# Designing a minibinder for an Enterococcus thioredoxin family protein

The target is a thioredoxin family protein from Enterococcus.

Target sequence: MLSEKTDLENTEAFNKESVKDLRKLSTKDINGKDFTSKDFEKYDLTMVNVFATWCTACVKEIPDLVEVQNEMKSKGVNIVGVVTDPVDDNGENKEAIEKSKLIHEKTKASYPFLMPDKTNFNGRLNGIQAMPETFFVDSNGETKVVLDKAIRICMECIGIG

Starting binder sequence: SEEEIVKELFIIFSEAYKKLLKKRPNSPALKRLKRFLLELKDKFGDEFKEELPEEFKEVEKIL

Predicted structure:
């Protein structure tokens, strides 16, 4: 998982069973505004915060993530949210979408809440057992696996997920 | 490079932690930020000491 292994893994990233990148991402936020892989190109790094409307701890944390975003903006790092329960196998859940909009208003989030696309973010959102979950995406749409591992260990230690 | 990204994240999260601590000292996000900074320090601390000595010292004071 260190730089040498990550470089080798990136070289072989087009192996069909190991790549979870967002180079082809095309999704919408809760207001229907498009968000695509081109939106990653504007920043050196994008922090993706995954949550659900039923996760009380996730929602309580959002106003404080705005403080993180303000510091991140000064360093060229973006943040977006992904709210998972507005989209399921049956399509869009109107109640969850409306709840997500209320959460966005109440928390005064300054970043968009994205919804899962049909690929579930190229499988990256599959099997998430603990929320909130955070991962990082570079300007090319590639996920930064080493940071993902460090964040998961941290979440387990503090009991949020 | 991943080293540069890790150093940038250390700076970002240490600044966010300091500002949040002043503004909302009882915020649940402080525990998450503190743990994340401790994991980065544990894993990459020797590099931070050498390349970001002032930031490293400052973070150690508040953790």
């Amino acid at each position: 998982m260190l730089s040498e292994k990550t470089d080798l893994e990136n070289t072989e990233a087009f192996n069909k069973e190991s790549v979870k990148d967002l180079r082809k991402l095309s999704t919408k936020d809760i207001n229907g505004k498009d968000f695509t892989s081109k939106d990653f190109e504007k920043y050196d790094l994008t922090m993706v915060n995954v949550f659900a409307t039923w996760c009380t701890a996730c929602v309580k944390e959002i106003p404080d993530l705005v403080e993180v975003q303000n510091e991140m903006k000064s360093k060229g790092v973006n943040i977006v949210g992904v709210v998972t329960d507005p989209v399921d196998d049956n399509g869009e859940n109107k109640e969850a979408i409306e709840k997500s909009k209320l959460i966005h208003e109440k928390t005064k989030a300054s970043y968009p809440f994205l919804m899962p696309d049909k690929t579930n973010f190229n499988g990256r959102l599959n099997g998430i057992q603990a929320m909130p979950e955070t991962f990082f995406v570079d300007s090319n749409g590639e996920t930064k696996v080493v940071l993902d591992k460090a964040i998961r260990i941290c979440m387990e230690c503090i009991g949020i997920g | 490079s991943e080293e540069e990204i890790v150093k940038e994240l250390f700076i970002i999260f240490s600044e966010a932690y300091k500002k949040l601590l002043k503004k909302r000292p009882n915020s649940p996000a402080l525990k998450r930020l503190k743990r994340f900074l401790l994991e980065l320090k544990d894993k990459f601390g020797d590099e931070f000491k050498e390349e970001l000595p002032e930031e490293f010292k400052e973070v150690e004071k508040i953790l």

All structures and effects on binding here are computational predictions, not measurements.

## Helix 2 and the binder's N-terminus

What does A29V/K31F, in helix 2 of the starting binder, do?

Prediction: It ranks far better and becomes the running best. The starting design has no reliable placement, whereas V29 now rests against target E61, D64 and L65. F31 makes no lasting contact. Valine's extra nonpolar surface may anchor the helix, but the two mutations are not tested separately.

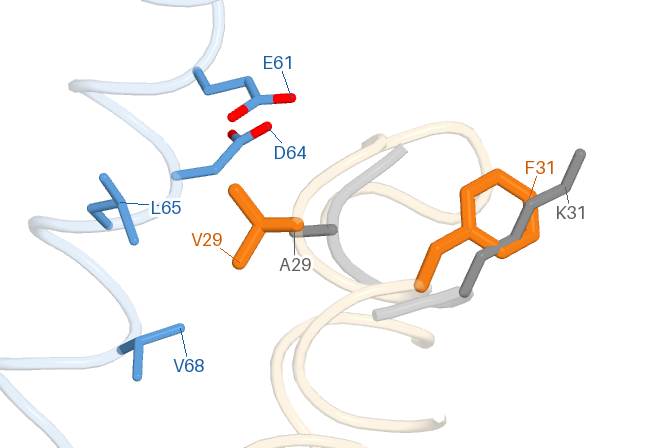
A29V/K31F near target E61, D64, L65 and V68, with old side chains gray, new ones orange and target residues blue. These views use one predicted model apiece and draw its polar contacts as dashes; the text goes by what most predictions agree on, which may be fewer bonds.

What if two charges in helix 2 are reversed with E39K/K43E?

Prediction: Predicted affinity is far lower. The binder shifts, and position 39 loses its faint contact with target I153, C154 and C157. Position 43 has no stable partner either way, so the contacts explain little.

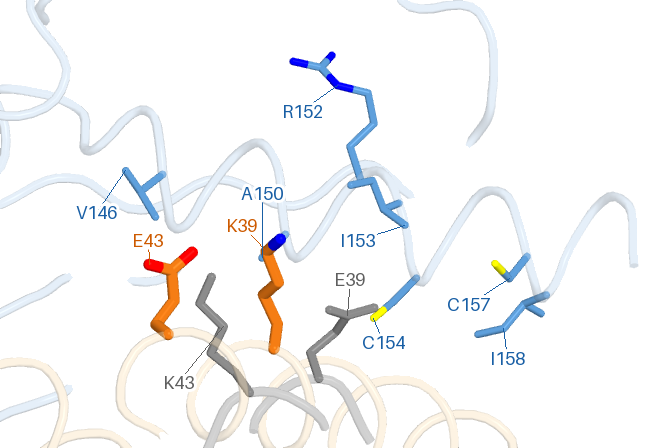
E39K/K43E with target V146, I153, C154 and C157.

How does E3K, at the start of helix 1, fare?

Prediction: It ranks worse. Neither side chain holds on to the target. Glutamate generally suits a helix's N-terminus better than lysine, so the cost may lie within the binder.

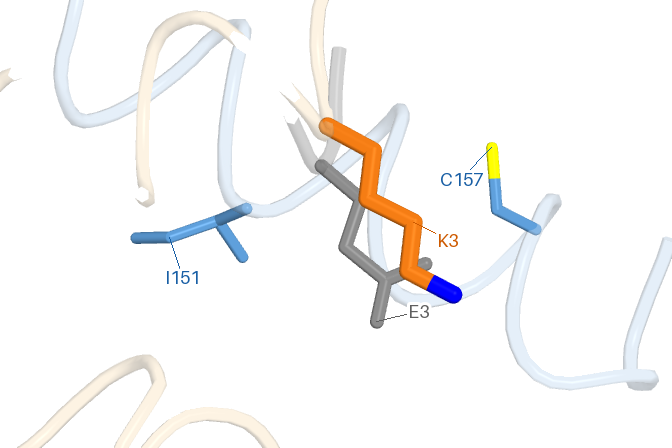
E3K with target I151 and C157.

## The faces of the two helices

What follows from F13L/K43R, one mutation in each helix?

Prediction: The pair is expected to reduce affinity. Binder F13 lies against a hydrophobic patch of target L45, M47, M72 and F136, while the smaller leucine reaches only M72. The binder shifts and R43 meets target V146, apparently without making up the loss.

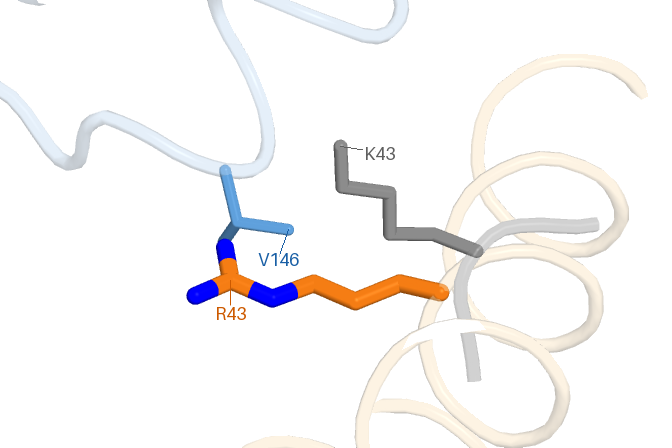
K43R beside target V146, with the old binder superimposed on the new pose.

How does the complex respond to L40F in helix 2?

Prediction: It is predicted to be greatly destabilized. Neither residue consistently touches the target, yet the binder moves. Its I5, L9 and E15 gain contacts, while F13, A16 and V29 lose target F136, M72 and L65, respectively. The ring may disturb the binder's own packing.

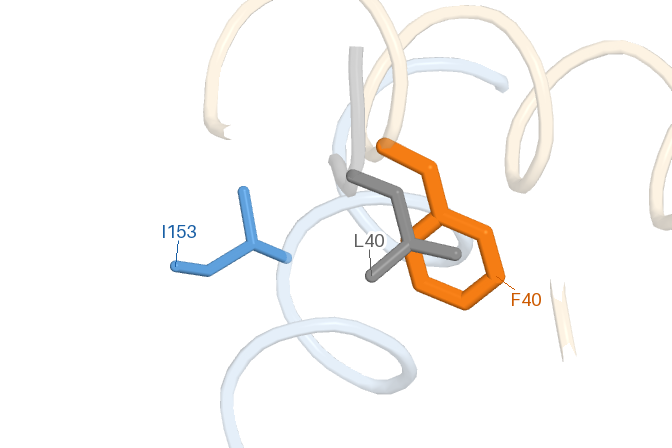
L40F with target I153.

What about F13H, which exchanges one ring for another in helix 1?

Prediction: This design ranks far worse, and the binder can no longer be placed with confidence. Histidine is smaller and more polar, probably a poor match for the hydrophobic target patch that phenylalanine covers.

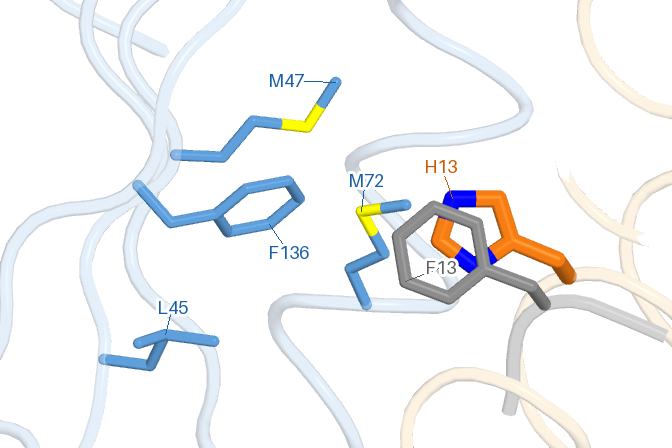
F13H with target L45, M47, M72 and F136.

Where does A16V/F36E, spanning both helices, leave the design?

Prediction: Predicted affinity is much lower. In a shifted pose, binder position 16 trades target M72 for V68 while keeping E71. Binder F36 lies against target F136, which E36 only grazes. Valine may crowd the interface, or glutamate may be too polar for this surface; the pair cannot tell us which.

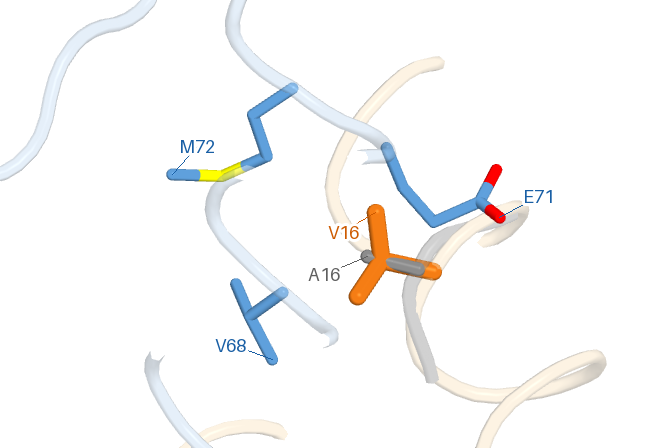
A16V with target V68, E71 and M72.

What happens with L40Y in helix 2?

Prediction: It is expected to reduce affinity sharply. Like phenylalanine, tyrosine finds no regular target partner and the binder moves. Its N-terminal end gains contacts, but I12 leaves target V77 and A16 leaves M72. Together, the two variants suggest that an aromatic ring is too bulky here.

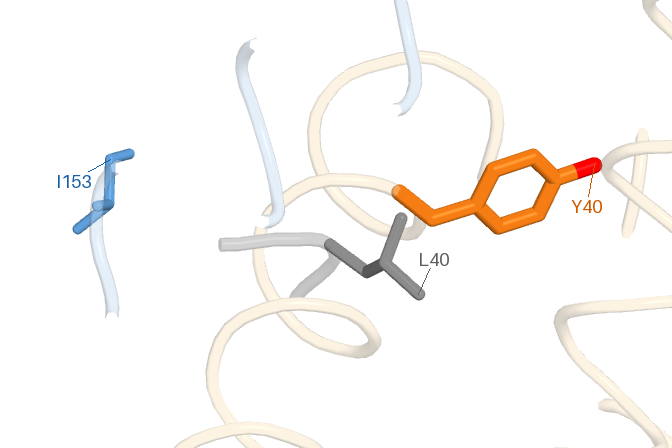
L40Y with target I153.

What does the charge reversal E15K do in helix 1?

Prediction: It ranks far worse. Binder E15 sits near the like-charged target E71, so lysine might seem a natural partner. Yet K15 only brushes E71, and the binder slides, taking A16 from target M72 to V68. Complementary charges on paper do not guarantee a salt bridge.

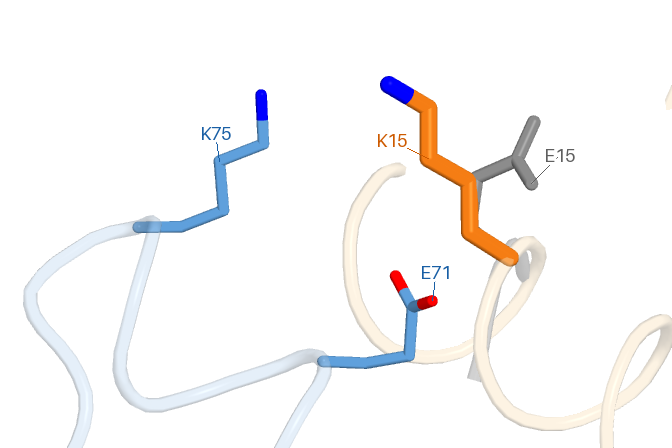
E15K with target E71 and K75.

How does F13L/K43M compare with the running best?

Prediction: It is predicted to destabilize the complex. The pose changes, L13 again keeps only target M72, and M43 finds no lasting contact. Both leucine designs lose the same packing, which points toward position 13, though neither tests F13L alone.

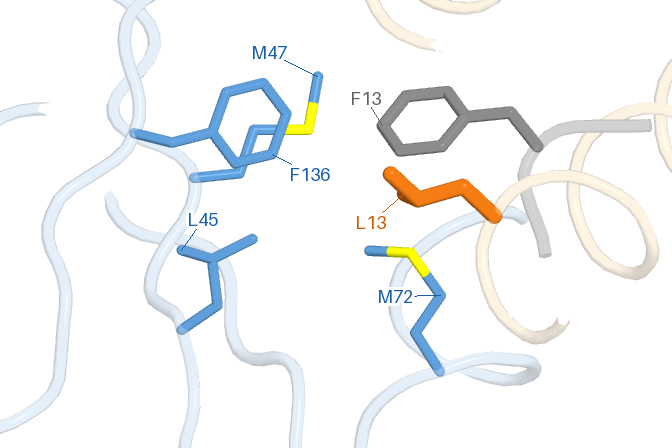
F13L with target L45, M47, M72 and F136.

What comes of I12E/R32I, again one mutation per helix?

Prediction: Predicted affinity falls steeply, and no dependable pose remains. Binder I12 lies against target M72, K75 and V77. Binder R32 forms a salt bridge with target E61, a hydrogen bond to T134 and a contact with P132. Isoleucine cannot supply those polar bonds, and glutamate brings charge to a partly nonpolar spot. Either could be responsible.

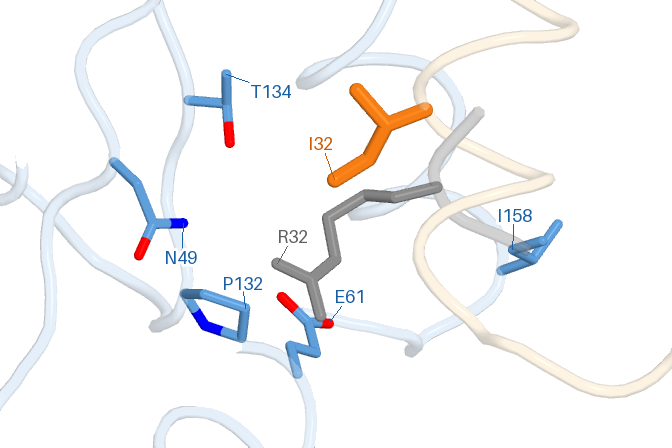
R32I with target N49, E61, P132 and T134.

## Helix 1, the connecting loop and helix 2

What does E2T do near the binder's N-terminus?

Prediction: It ranks about the same, and the running best is kept. E2 skims target I151, whereas T2 rests on C154 in a shifted pose that brings binder E39 to target V146. This end seems to accept either residue.

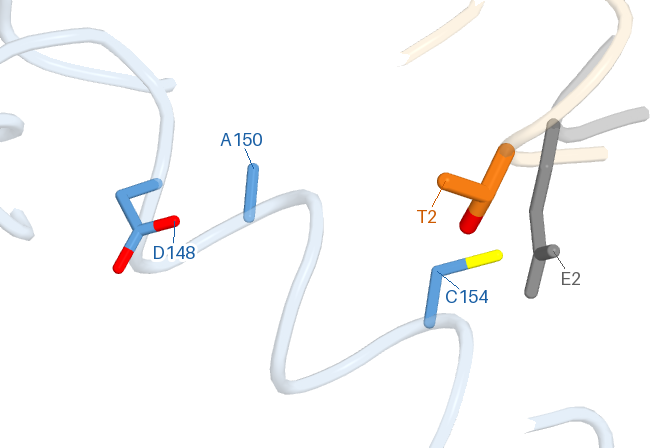
E2T with target D148, A150 and C154.

And S27H, in the loop between the helices?

Prediction: It is predicted to destabilize the complex severely, leaving the binder's placement uncertain. Binder S27 nestles against target D64 and hydrogen-bonds to it. Histidine is probably too large to reproduce that close fit.

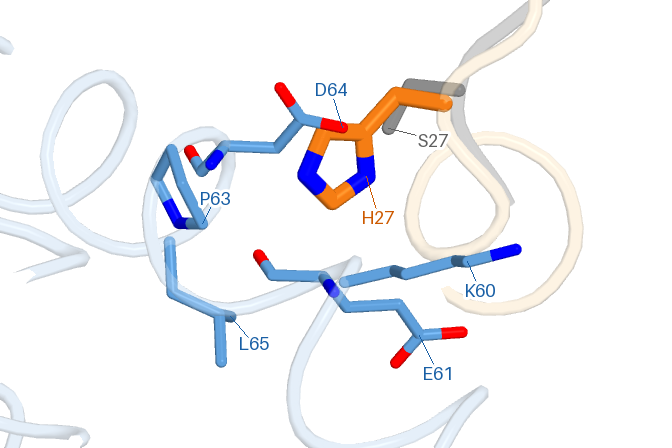
S27H near target E61, P63 and D64, with the variant superimposed on the earlier design's pose.

What is the effect of trimming a helix 1 side chain with I12A?

Prediction: It is expected to enhance affinity, and joins A29V/K31F in the running best. Isoleucine touches target M72, K75 and V77, while alanine touches only K75 after the binder shifts. Fewer contacts need not mean a poorer design: a small side chain may let the helix settle more comfortably.

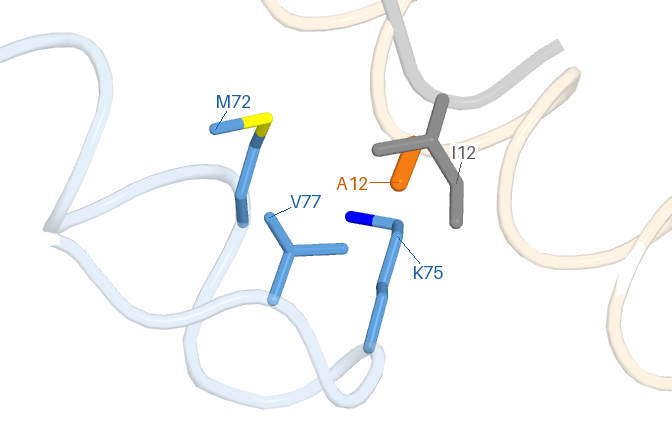
I12A with target M72, K75 and V77.

What does one more carbon do, with V29I in helix 2?

Prediction: The design ranks worse. Both side chains meet target E61, D64 and L65, although the binder moves and its I11 picks up target K75. The contacts offer no clear cause; valine may simply fit the space better.

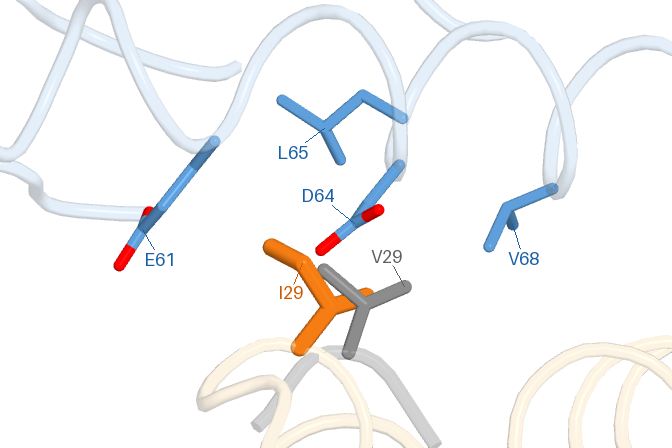
V29I with target E61, D64, L65 and V68.

How does E8I in helix 1 fare?

Prediction: Predicted affinity is higher, making this the running best. E8 has no consistent partner, whereas I8 leans on target D44. The binder repositions, bringing its E2 to target V146 and its I5 to L45 and K144. Some contacts go, including the salt bridge from binder K19 to target E71. Removing a negative charge near D44 and adding nonpolar surface may both help.

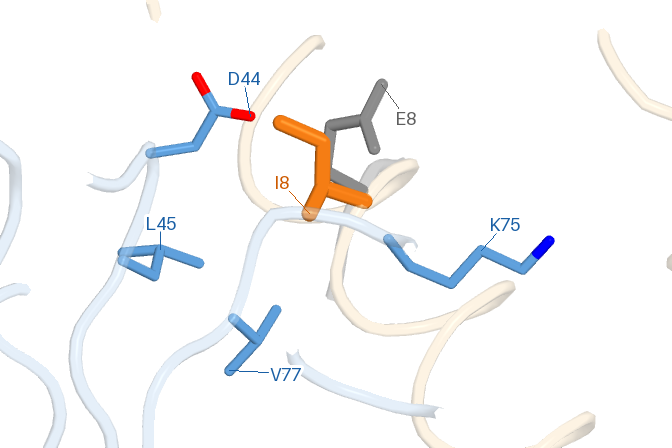
E8I near target D44, L45, K75 and V77, with the old binder superimposed on the new pose.

What does E39N do in helix 2?

Prediction: It is expected to reduce affinity. In the running best, E39 lies along target L147 and K149 and hydrogen-bonds to the backbone of D148, K149 and A150, despite D148's like charge. The shorter, neutral asparagine keeps only A150. Contacts come and go elsewhere, but glutamate's reach and carboxylate seem to suit this target loop better.

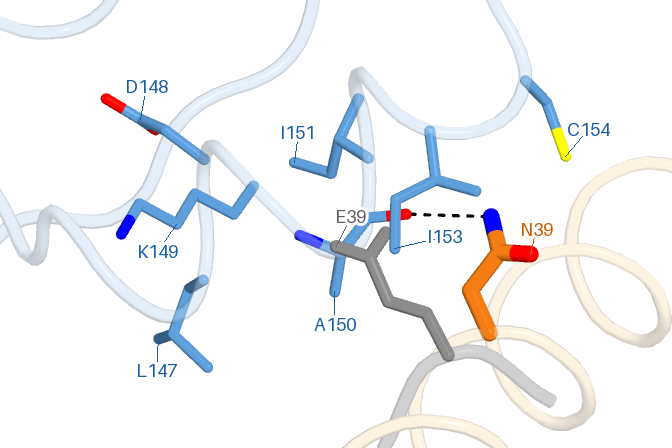
E39N with target L147, D148, K149 and A150.

## The whole interface

The best design overall carries E8I/I12A/A29V/K31F. It ranks far better than the starting binder, and its interface is predicted with confidence.

Final sequence: SEEEIVKILFIAFSEAYKKLLKKRPNSPVLFRLKRFLLELKDKFGDEFKEELPEEFKEVEKIL

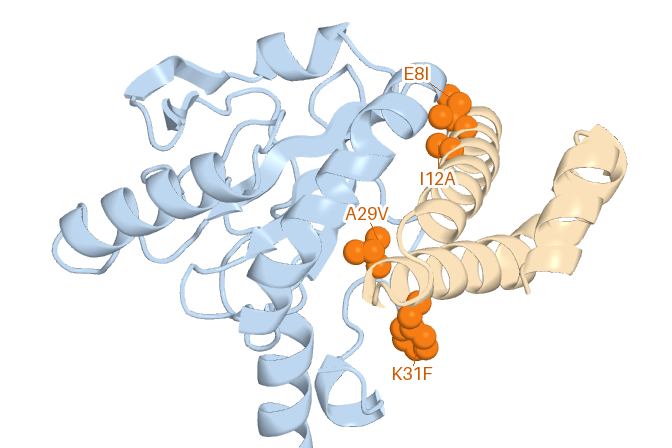
The final complex, with the target pale blue, the binder pale orange and side chains that differ from the start as orange spheres.

What does this target want from a binder? The predictions favor a nonpolar center, with binder L9, F13 and F36 covering target L45, M72, V77, F136 and L147. Position 13 does best with phenylalanine. Nearby, they favor alanine at 12 and isoleucine at 8, with alanine retained at 16.

Along the target helix bearing E61 and D64, the favored design has a compact valine at 29 and a small hydrogen-bonding serine at 27. Binder K23, R24 and R32 form salt bridges with target E67, D64 and E61, respectively. At the target loop from V146 to A150, binder E39 bonds to the backbone and K43 pairs with D148. Of these basic residues, none is tested alone.

The predictions argue against aromatic rings at binder position 40, histidine at 13 or 27, isoleucine at 29, asparagine at 39, and lysine at 3 or 15, even where a charge reversal looks complementary.